Scientist: The surface this nanobody covers is a mostly helical patch, with adjoining loops, on a bacterial VapC family toxin of a type II toxin-antitoxin system.

The target sequence is: MVPLVLDASAAINIVLRSDRAGWLSSKLESSATVSVPDLFCPEVANTLWKYVRSGLLSREDALERYETAVRLADHFFSTEELTVEALAEGIQHSHAIYDLTYAVLARRTGSSVLTADRSFARLLEKMNVPVLLAP

The starting binder, our first template, is: EVQLVESGGGLVQPGGSLRLSCAASGFTISTYSMAWFRQAPGKEREFVAESDWGGSTRYGASVVGRFTMSRDDSKNTVYLQMNSLRAEDTAVYYCAALRDIRGALLLHYWGQGTLVTVSS

Co-folded model of the target and the binder:
């Protein structure tokens, strides 16, 4: 059983029940612990808010899906405590700091990153951080 | 290899009926909550019906009273009887298996889908 860092893209695919949801859910089921930076919460919330704005979700459904997404994680880590290292990595790799907080957390916890984002998966590979990318 | 294979879709006139089947292989449905979803072009997938492992069923508001879900654990198969079909029921219908993972009922397997077209 492998410890995971759960990327927001993976969580969204799970709670919106996309074509990738089954694969992602099975990786969570077989995992040891699931960790996220606390930035995960507003990232998920912002995405669900966009779905409500576009008429694709009701207000009640979005709140329910948010609660479900948060429940998928066992441990929430301070984004503040990750940010200096994430900034250093972001400068080196010319990549968004938000994604690097997940990568840094995965490195510190010996975790694989569970993601549905192909671009982020490529960055993780360059950083030698194990990645589980949704097909 | 896990598979959910839907069948029974087709073209039907408004007011007509269809019966969909979903055969599972590679796992047994008896410990899963089984469900039907549908997706019309350009829309998100919509919940249609669920049958939990305890035999309780529930339905989406748009189909309650018209659709009936059943399961036959001995054949590892679930069914959706669709009566009084309307044009707005036109969609690809998907079978799904759901399981309690980390305290949430999460989708574990999707089927391939079967197309239902309701038109005059």
């Amino acid at each position: 059983m492998v410890p995971l860092v759960l990327d927001a893209s993976a969580a969204i695919n799970i709670v919106l029940r996309s074509d990738r949801a089954g694969w992602l859910s099975s990786k969570l089921e077989s995992s040891a612990t699931v960790s996220v930076p606390d930035l995960f919460c507003p990232e998920v919330a912002n995405t669900l808010w966009k779905y409500v704005r576009s008429g694709l979700l009701s207000r009640e459904d979005a709140l329910e899906r948010y609660e479900t997404a948060v429940r998928l994680a066992d441990h929430f880590f301070s984004t503040e405590e990750l940010t200096v290292e994430a900034l250093a990595e972001g400068i080196q790799h010319s990549h968004a700091i938000y994604d690097l907080t997940y990568a840094v957390l995965a490195r510190r916890t010996g975790s694989s990153v569970l993601t549905a984002d192909r671009s982020f998966a490529r960055l993780l590979e360059k950083m030698n951080v194990p990645v589980l990318l949704a097909p | 290899e896990v598979q959910l294979v839907e069948s029974g879709g087709g073209l039907v006139q408004p007011g007509g009926s269809l019966r969909l089947s979903c055969a599972a292989s590679g796992f047994t449905i008896s410990t899963y909550s089984m469900a039907w979803f549908r997706q019309a072009p350009g829309k998100e997938r919509e919940f249609v019906a669920e049958s939990d492992w305890g035999g309780s069923t529930r339905y989406g508001a748009s189909v309650v009273g018209r659709f009936t879900m059943s399961r036959d654990d001995s054949k590892n198969t679930v069914y959706l009887q669709m009566n009084s079909l309307r044009a707005e029921d036109t969609a690809v219908y998907y079978c799904a298996a759901l399981r309690d993972i980390r305290g949430a009922l999460l989708l574990h397997y999707w089927g391939q889908g079967t197309l239902v077209t309701v038109s005059s």

Colleague: Numbering runs sequentially along each chain, without an antibody scheme. All structures and outcomes here are computed by a prediction model, so real binding may differ.

Scientist: Tell me whether R102G, L106E and L107R, together in the binder's CDR3, affect binding.

Colleague: They seem to: predicted binding weakens sharply. In the template, R102 forms a salt bridge with target D74, L106 nestles against target I14, S25 and L72, and L107 touches target A21. The design has no reliable placement. Losing the bridge and charging greasy positions could both contribute.

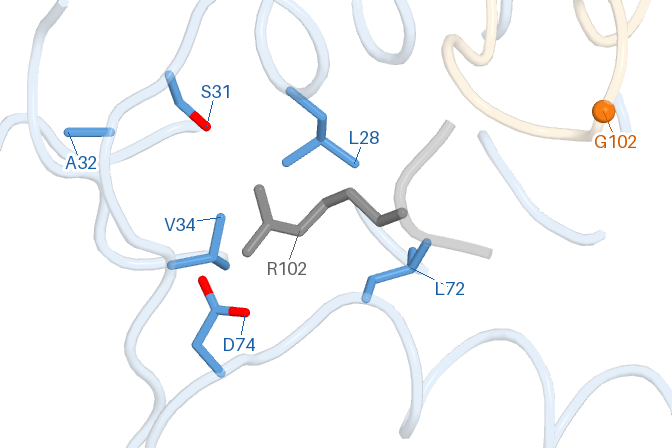
Binder edit R102G overlaid on the template's pose near target V34, L72 and D74, with the old side chain gray, the new orange and target residues blue. Only one of the repeated predictions is pictured each time, with dashes for its possible hydrogen bonds; the discussion ignores those that don't recur across predictions.

Scientist: Would you expect R99Y, R102F and H108K to destabilise the complex?

Colleague: Yes, likely severely, and the model cannot settle on a pose. Binder R99 and R102 pair with target E29 and D74, while H108 hydrogen-bonds to E29. Aromatic rings cannot replace those salt bridges, though no edit can be blamed alone.

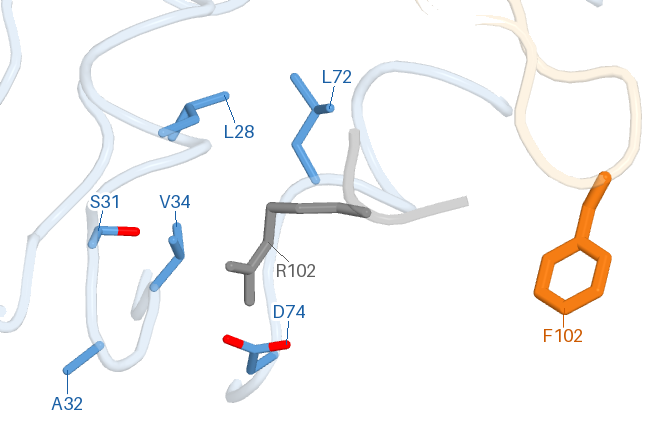
R102F overlaid on the template's pose near target V34, L72 and D74.

Scientist: Tell me plainly whether L107P helps or harms binding.

Colleague: Harms, greatly, in the prediction. The backbone of binder L107 hydrogen-bonds to target S25. Proline lacks an amide hydrogen and constrains the loop, which may be why no dependable pose emerges.

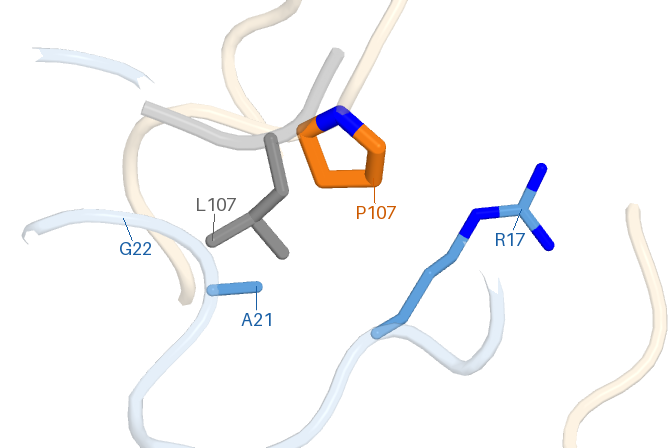
L107P beside target R17, A21 and G22.

Scientist: Does L106D affect binding?

Colleague: It seems to: modelled binding is far weaker, with no trustworthy pose. Binder L106 lies against target I14 and L72, and a short, charged aspartate is probably costly to bury there.

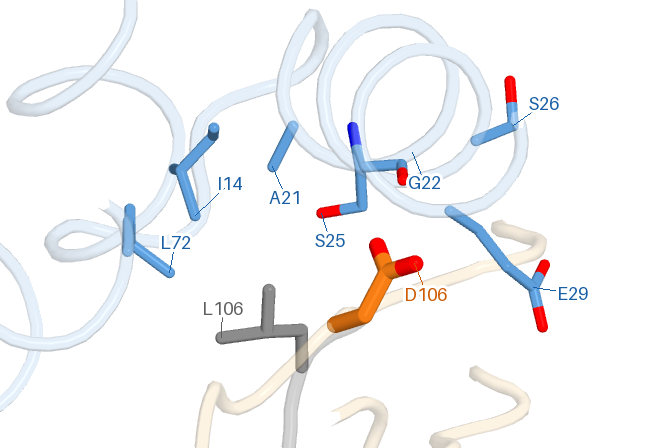
L106D overlaid on the template's pose near target I14, S25 and L72.

Scientist: Would you expect A104W to destabilise the complex?

Colleague: Yes, likely by a lot. Binder A104 only grazes target T68, and with tryptophan the binder's placement becomes uncertain. The ring may be too bulky for that space.

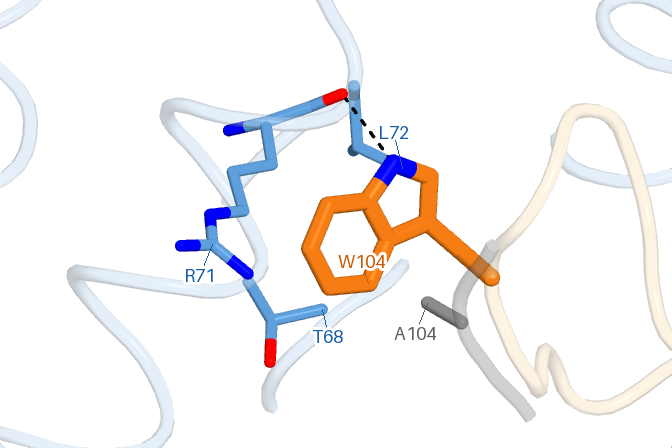
A104W beside target T68, R71 and L72.

Scientist: Do T31G, A104I and L107I help or harm?

Colleague: They help, the model predicts, and this design becomes the template. Binder I104 reaches target R71 and L72, plausibly filling space alanine left empty. I107 trades target A21 for R17 and keeps the backbone bond to S25, while binder R102 gains target L28. Position 31, in CDR1, makes no lasting contact either way. The credit belongs to the set.

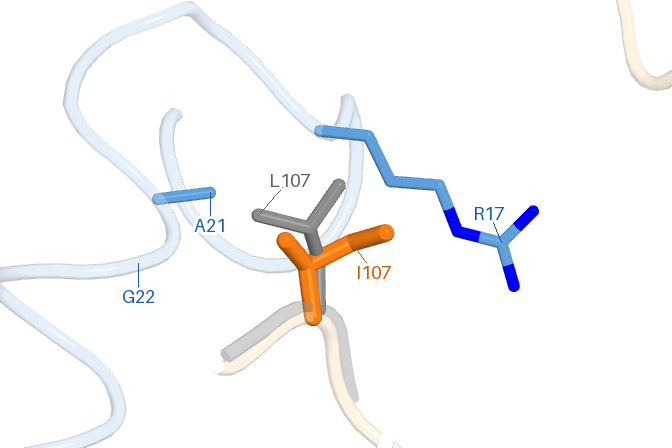
L107I beside target R17, A21 and G22.

Scientist: Tell me whether L106I affects binding.

Colleague: It seems to: predicted binding drops steeply, leaving no credible pose. Binder L106 fits against target I14 and S25 in this template. Isoleucine is just as greasy but branches nearer the backbone, so shape apparently matters too.

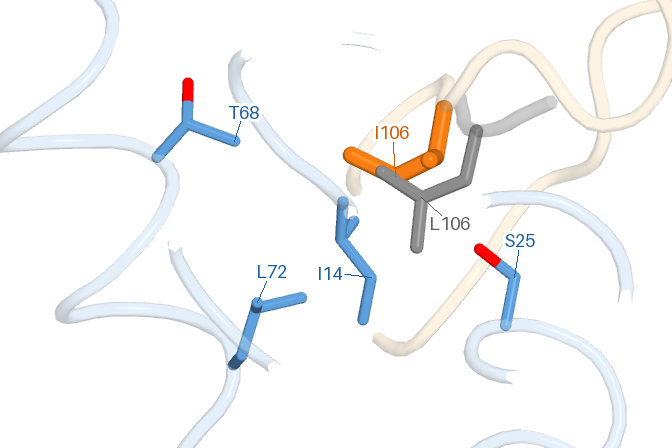
L106I beside target I14, S25, T68 and L72.

Scientist: Would you expect H108F to destabilise the complex?

Colleague: No, it is likely stabilised, and this is the new template. Histidine touched target S26 and hydrogen-bonded to E29, whereas phenylalanine lies across S25, S26 and E29. Broader coverage of the helix seems to outweigh the lost bond. Nearby, binder R102 exchanges contact with target L28 for a hydrogen bond to S31, binder I104 shifts from target L72 to T68, and binder I101 leaves target S25.

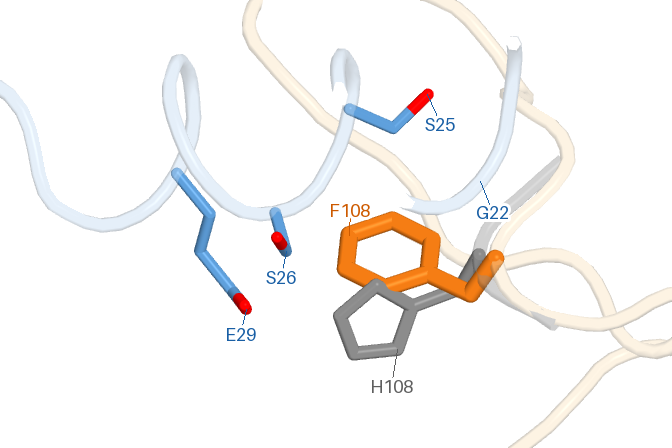
H108F beside target S25, S26 and E29.

Scientist: Plainly, do G54D, I107L and F108H help or harm?

Colleague: They harm predicted binding badly. Binder L107 loses target R17, and H108 keeps only target S26. Binder I101 gains target S25 and L28, but framework W110 loses target D19. D54, in CDR2, has no stable contact, like the glycine before it. Thinner contact at 107 and 108 is a plausible cause.

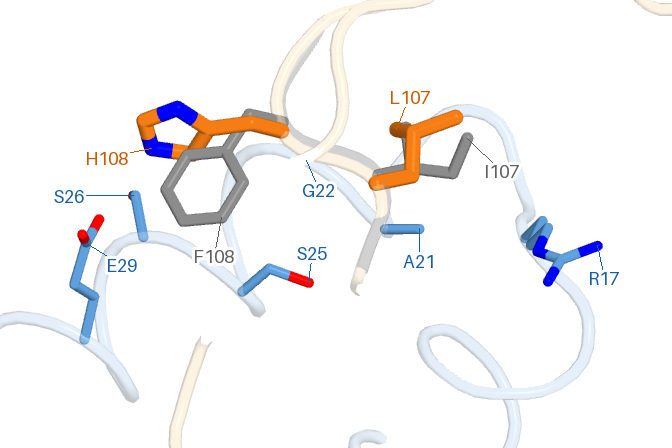
F108H and I107L beside target R17, S25, S26 and E29.

Scientist: Do S33T, D52N, S56I and I101V affect binding?

Colleague: They seem to: predicted binding improves, and all are carried into the template. Binder V101 touches target L28 as well as E29, though W110 loses target D19. The other edits, in CDR1 and CDR2, make no persistent contact before or after. Valine may fit better, but these contacts don't establish the source of the gain.

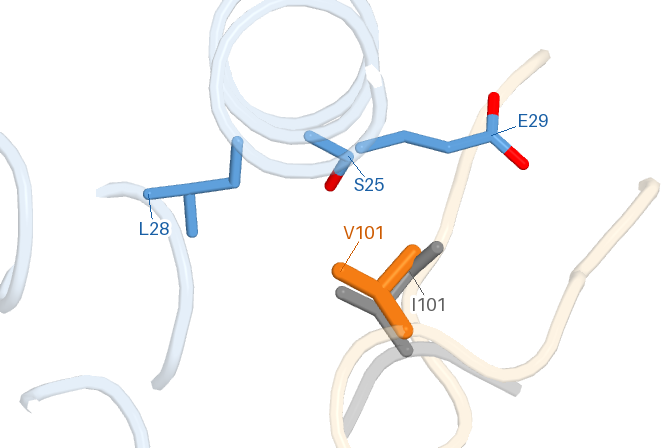
I101V beside target S25, L28 and E29.

Scientist: Would you expect R99E, G103L, I107H and F108Q to destabilise the complex?

Colleague: Yes, likely heavily, and no convincing pose remains. R99E puts a negative charge where the binder paired with target E29. Binder G103, whose backbone bonds to target R71, acquires a side chain, and positions 107 and 108 turn polar. Any of these could contribute.

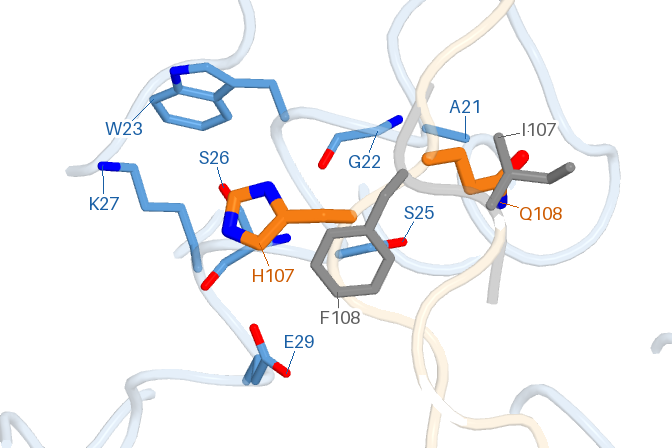
I107H and F108Q overlaid on the template's pose near target A21, S25, S26 and E29.

Scientist: Do R99Q, G103Y, L106Q and F108M help or harm?

Colleague: They harm, strongly, by the model's estimate, and the pose is unresolved. Glutamine cannot keep binder R99's salt bridge to target E29, and it makes position 106 polar beside target I14 and L72. Tyrosine may crowd the loop at 103, and methionine lacks F108's flat ring. Their effects can't be separated.

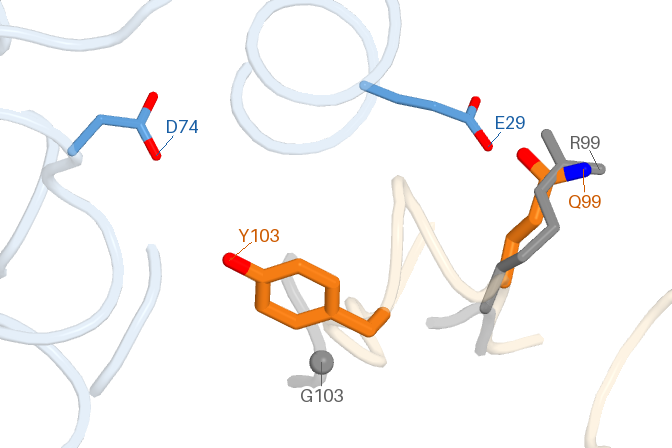
G103Y and R99Q overlaid on the template's pose near target E29 and D74.

Scientist: Tell me whether R102V, I104E, L106H and F108N affect binding.

Colleague: They seem to: expected binding is much weaker, with no clear docking position. Valine cannot reproduce binder R102's bonds to target D74, S31 and the L28 backbone. The other edits replace hydrophobic contacts with polar groups, probably compounding the loss.

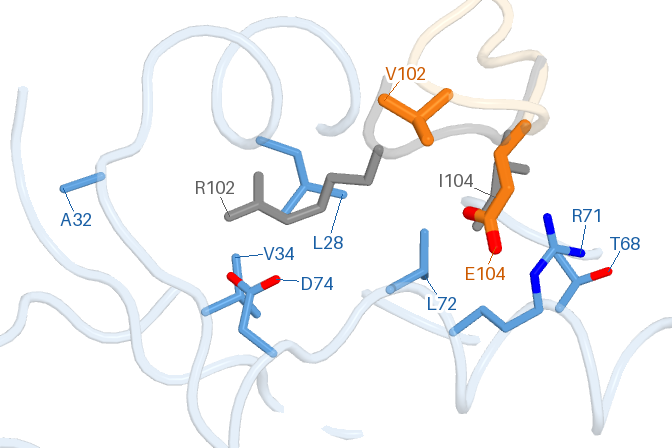
R102V and I104E overlaid on the template's pose near target L28, T68, R71 and D74.

Scientist: Would you expect T57A, V101I, I104V and F108H to destabilise the complex?

Colleague: Yes, likely by a wide margin. Binder H108 hydrogen-bonds to target E29 but gives up S25, and binder R102 loses its bonds to target L28 and S31. Those losses may outweigh I101 gaining target S25 and W110 regaining target D19. V104 retains target T68 and R71, and position 57, in CDR2, has no regular contact either way.

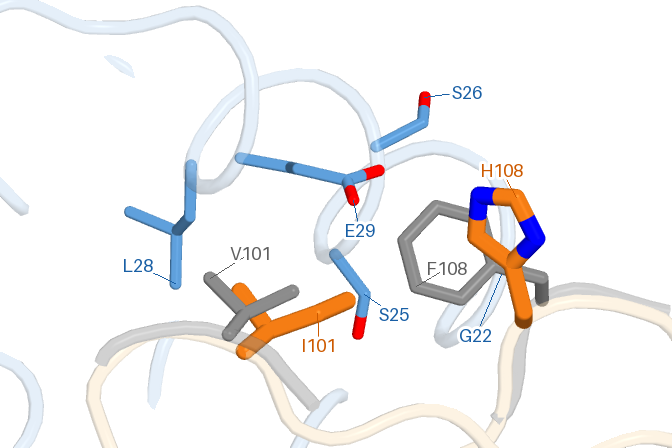
F108H and V101I beside target S25, S26, L28 and E29.

Scientist: Tell me plainly whether R99Y, R102W, I104Q and F108Y help or harm.

Colleague: They harm computed binding greatly, and the binder has no well-defined position. The arginines pairing with target E29 and D74 are gone, and binder 104 turns polar beside target T68 and R71. Tyrosine keeps a ring at 108, but cannot be judged amid those changes.

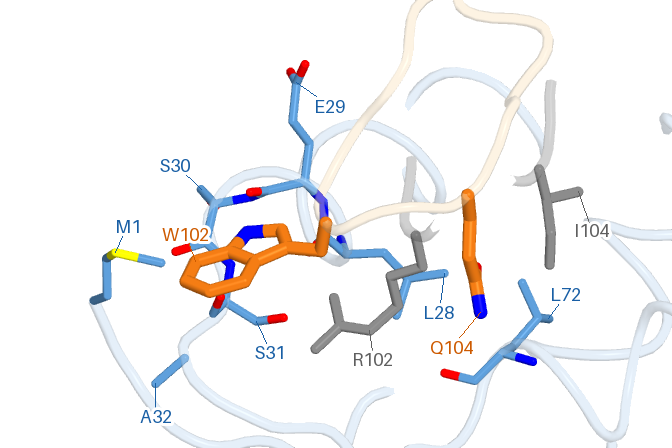
R102W and I104Q overlaid on the template's pose near target L28, S31 and L72.

Scientist: Which design is best overall?

Colleague: The template carrying T31G, S33T, D52N, S56I, I101V, A104I, L107I and H108F. It is predicted to bind far better than the start, with a confidently modelled interface.

Its sequence is: EVQLVESGGGLVQPGGSLRLSCAASGFTISGYTMAWFRQAPGKEREFVAESNWGGITRYGASVVGRFTMSRDDSKNTVYLQMNSLRAEDTAVYYCAALRDVRGILLIFYWGQGTLVTVSS

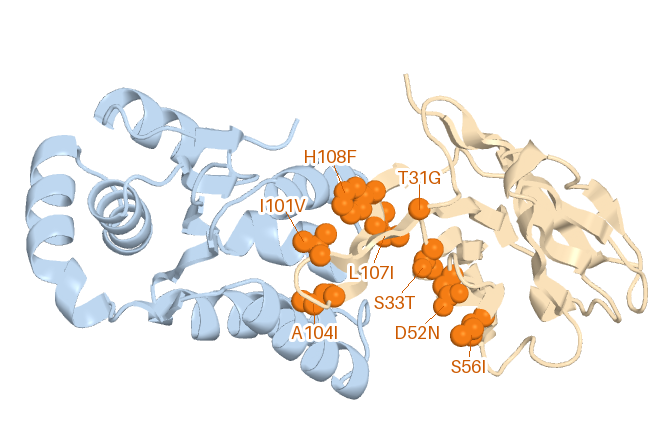
The final complex, with the target pale blue, the binder pale orange and side chains that differ from the start as orange spheres.

Scientist: What does this target want from a binder?

Colleague: The predictions favor a CDR3 that combines positive charges with closely fitting hydrophobic side chains. They favor arginine at binder 99 and 102, facing target E29 and D74, and glycine at 103, though these were only changed alongside other edits. Single edits support leucine at 106, against target I14, S25 and L72, and phenylalanine at 108, across S25, S26 and E29. The best design also has valine at 101 and isoleucine at 104 and 107, while framework F37, R45 and W110 meet the target's R17 to D19 loop. The predictions argue against removing the arginines, tryptophan at 104, proline at 107, and polar residues or even isoleucine at 106.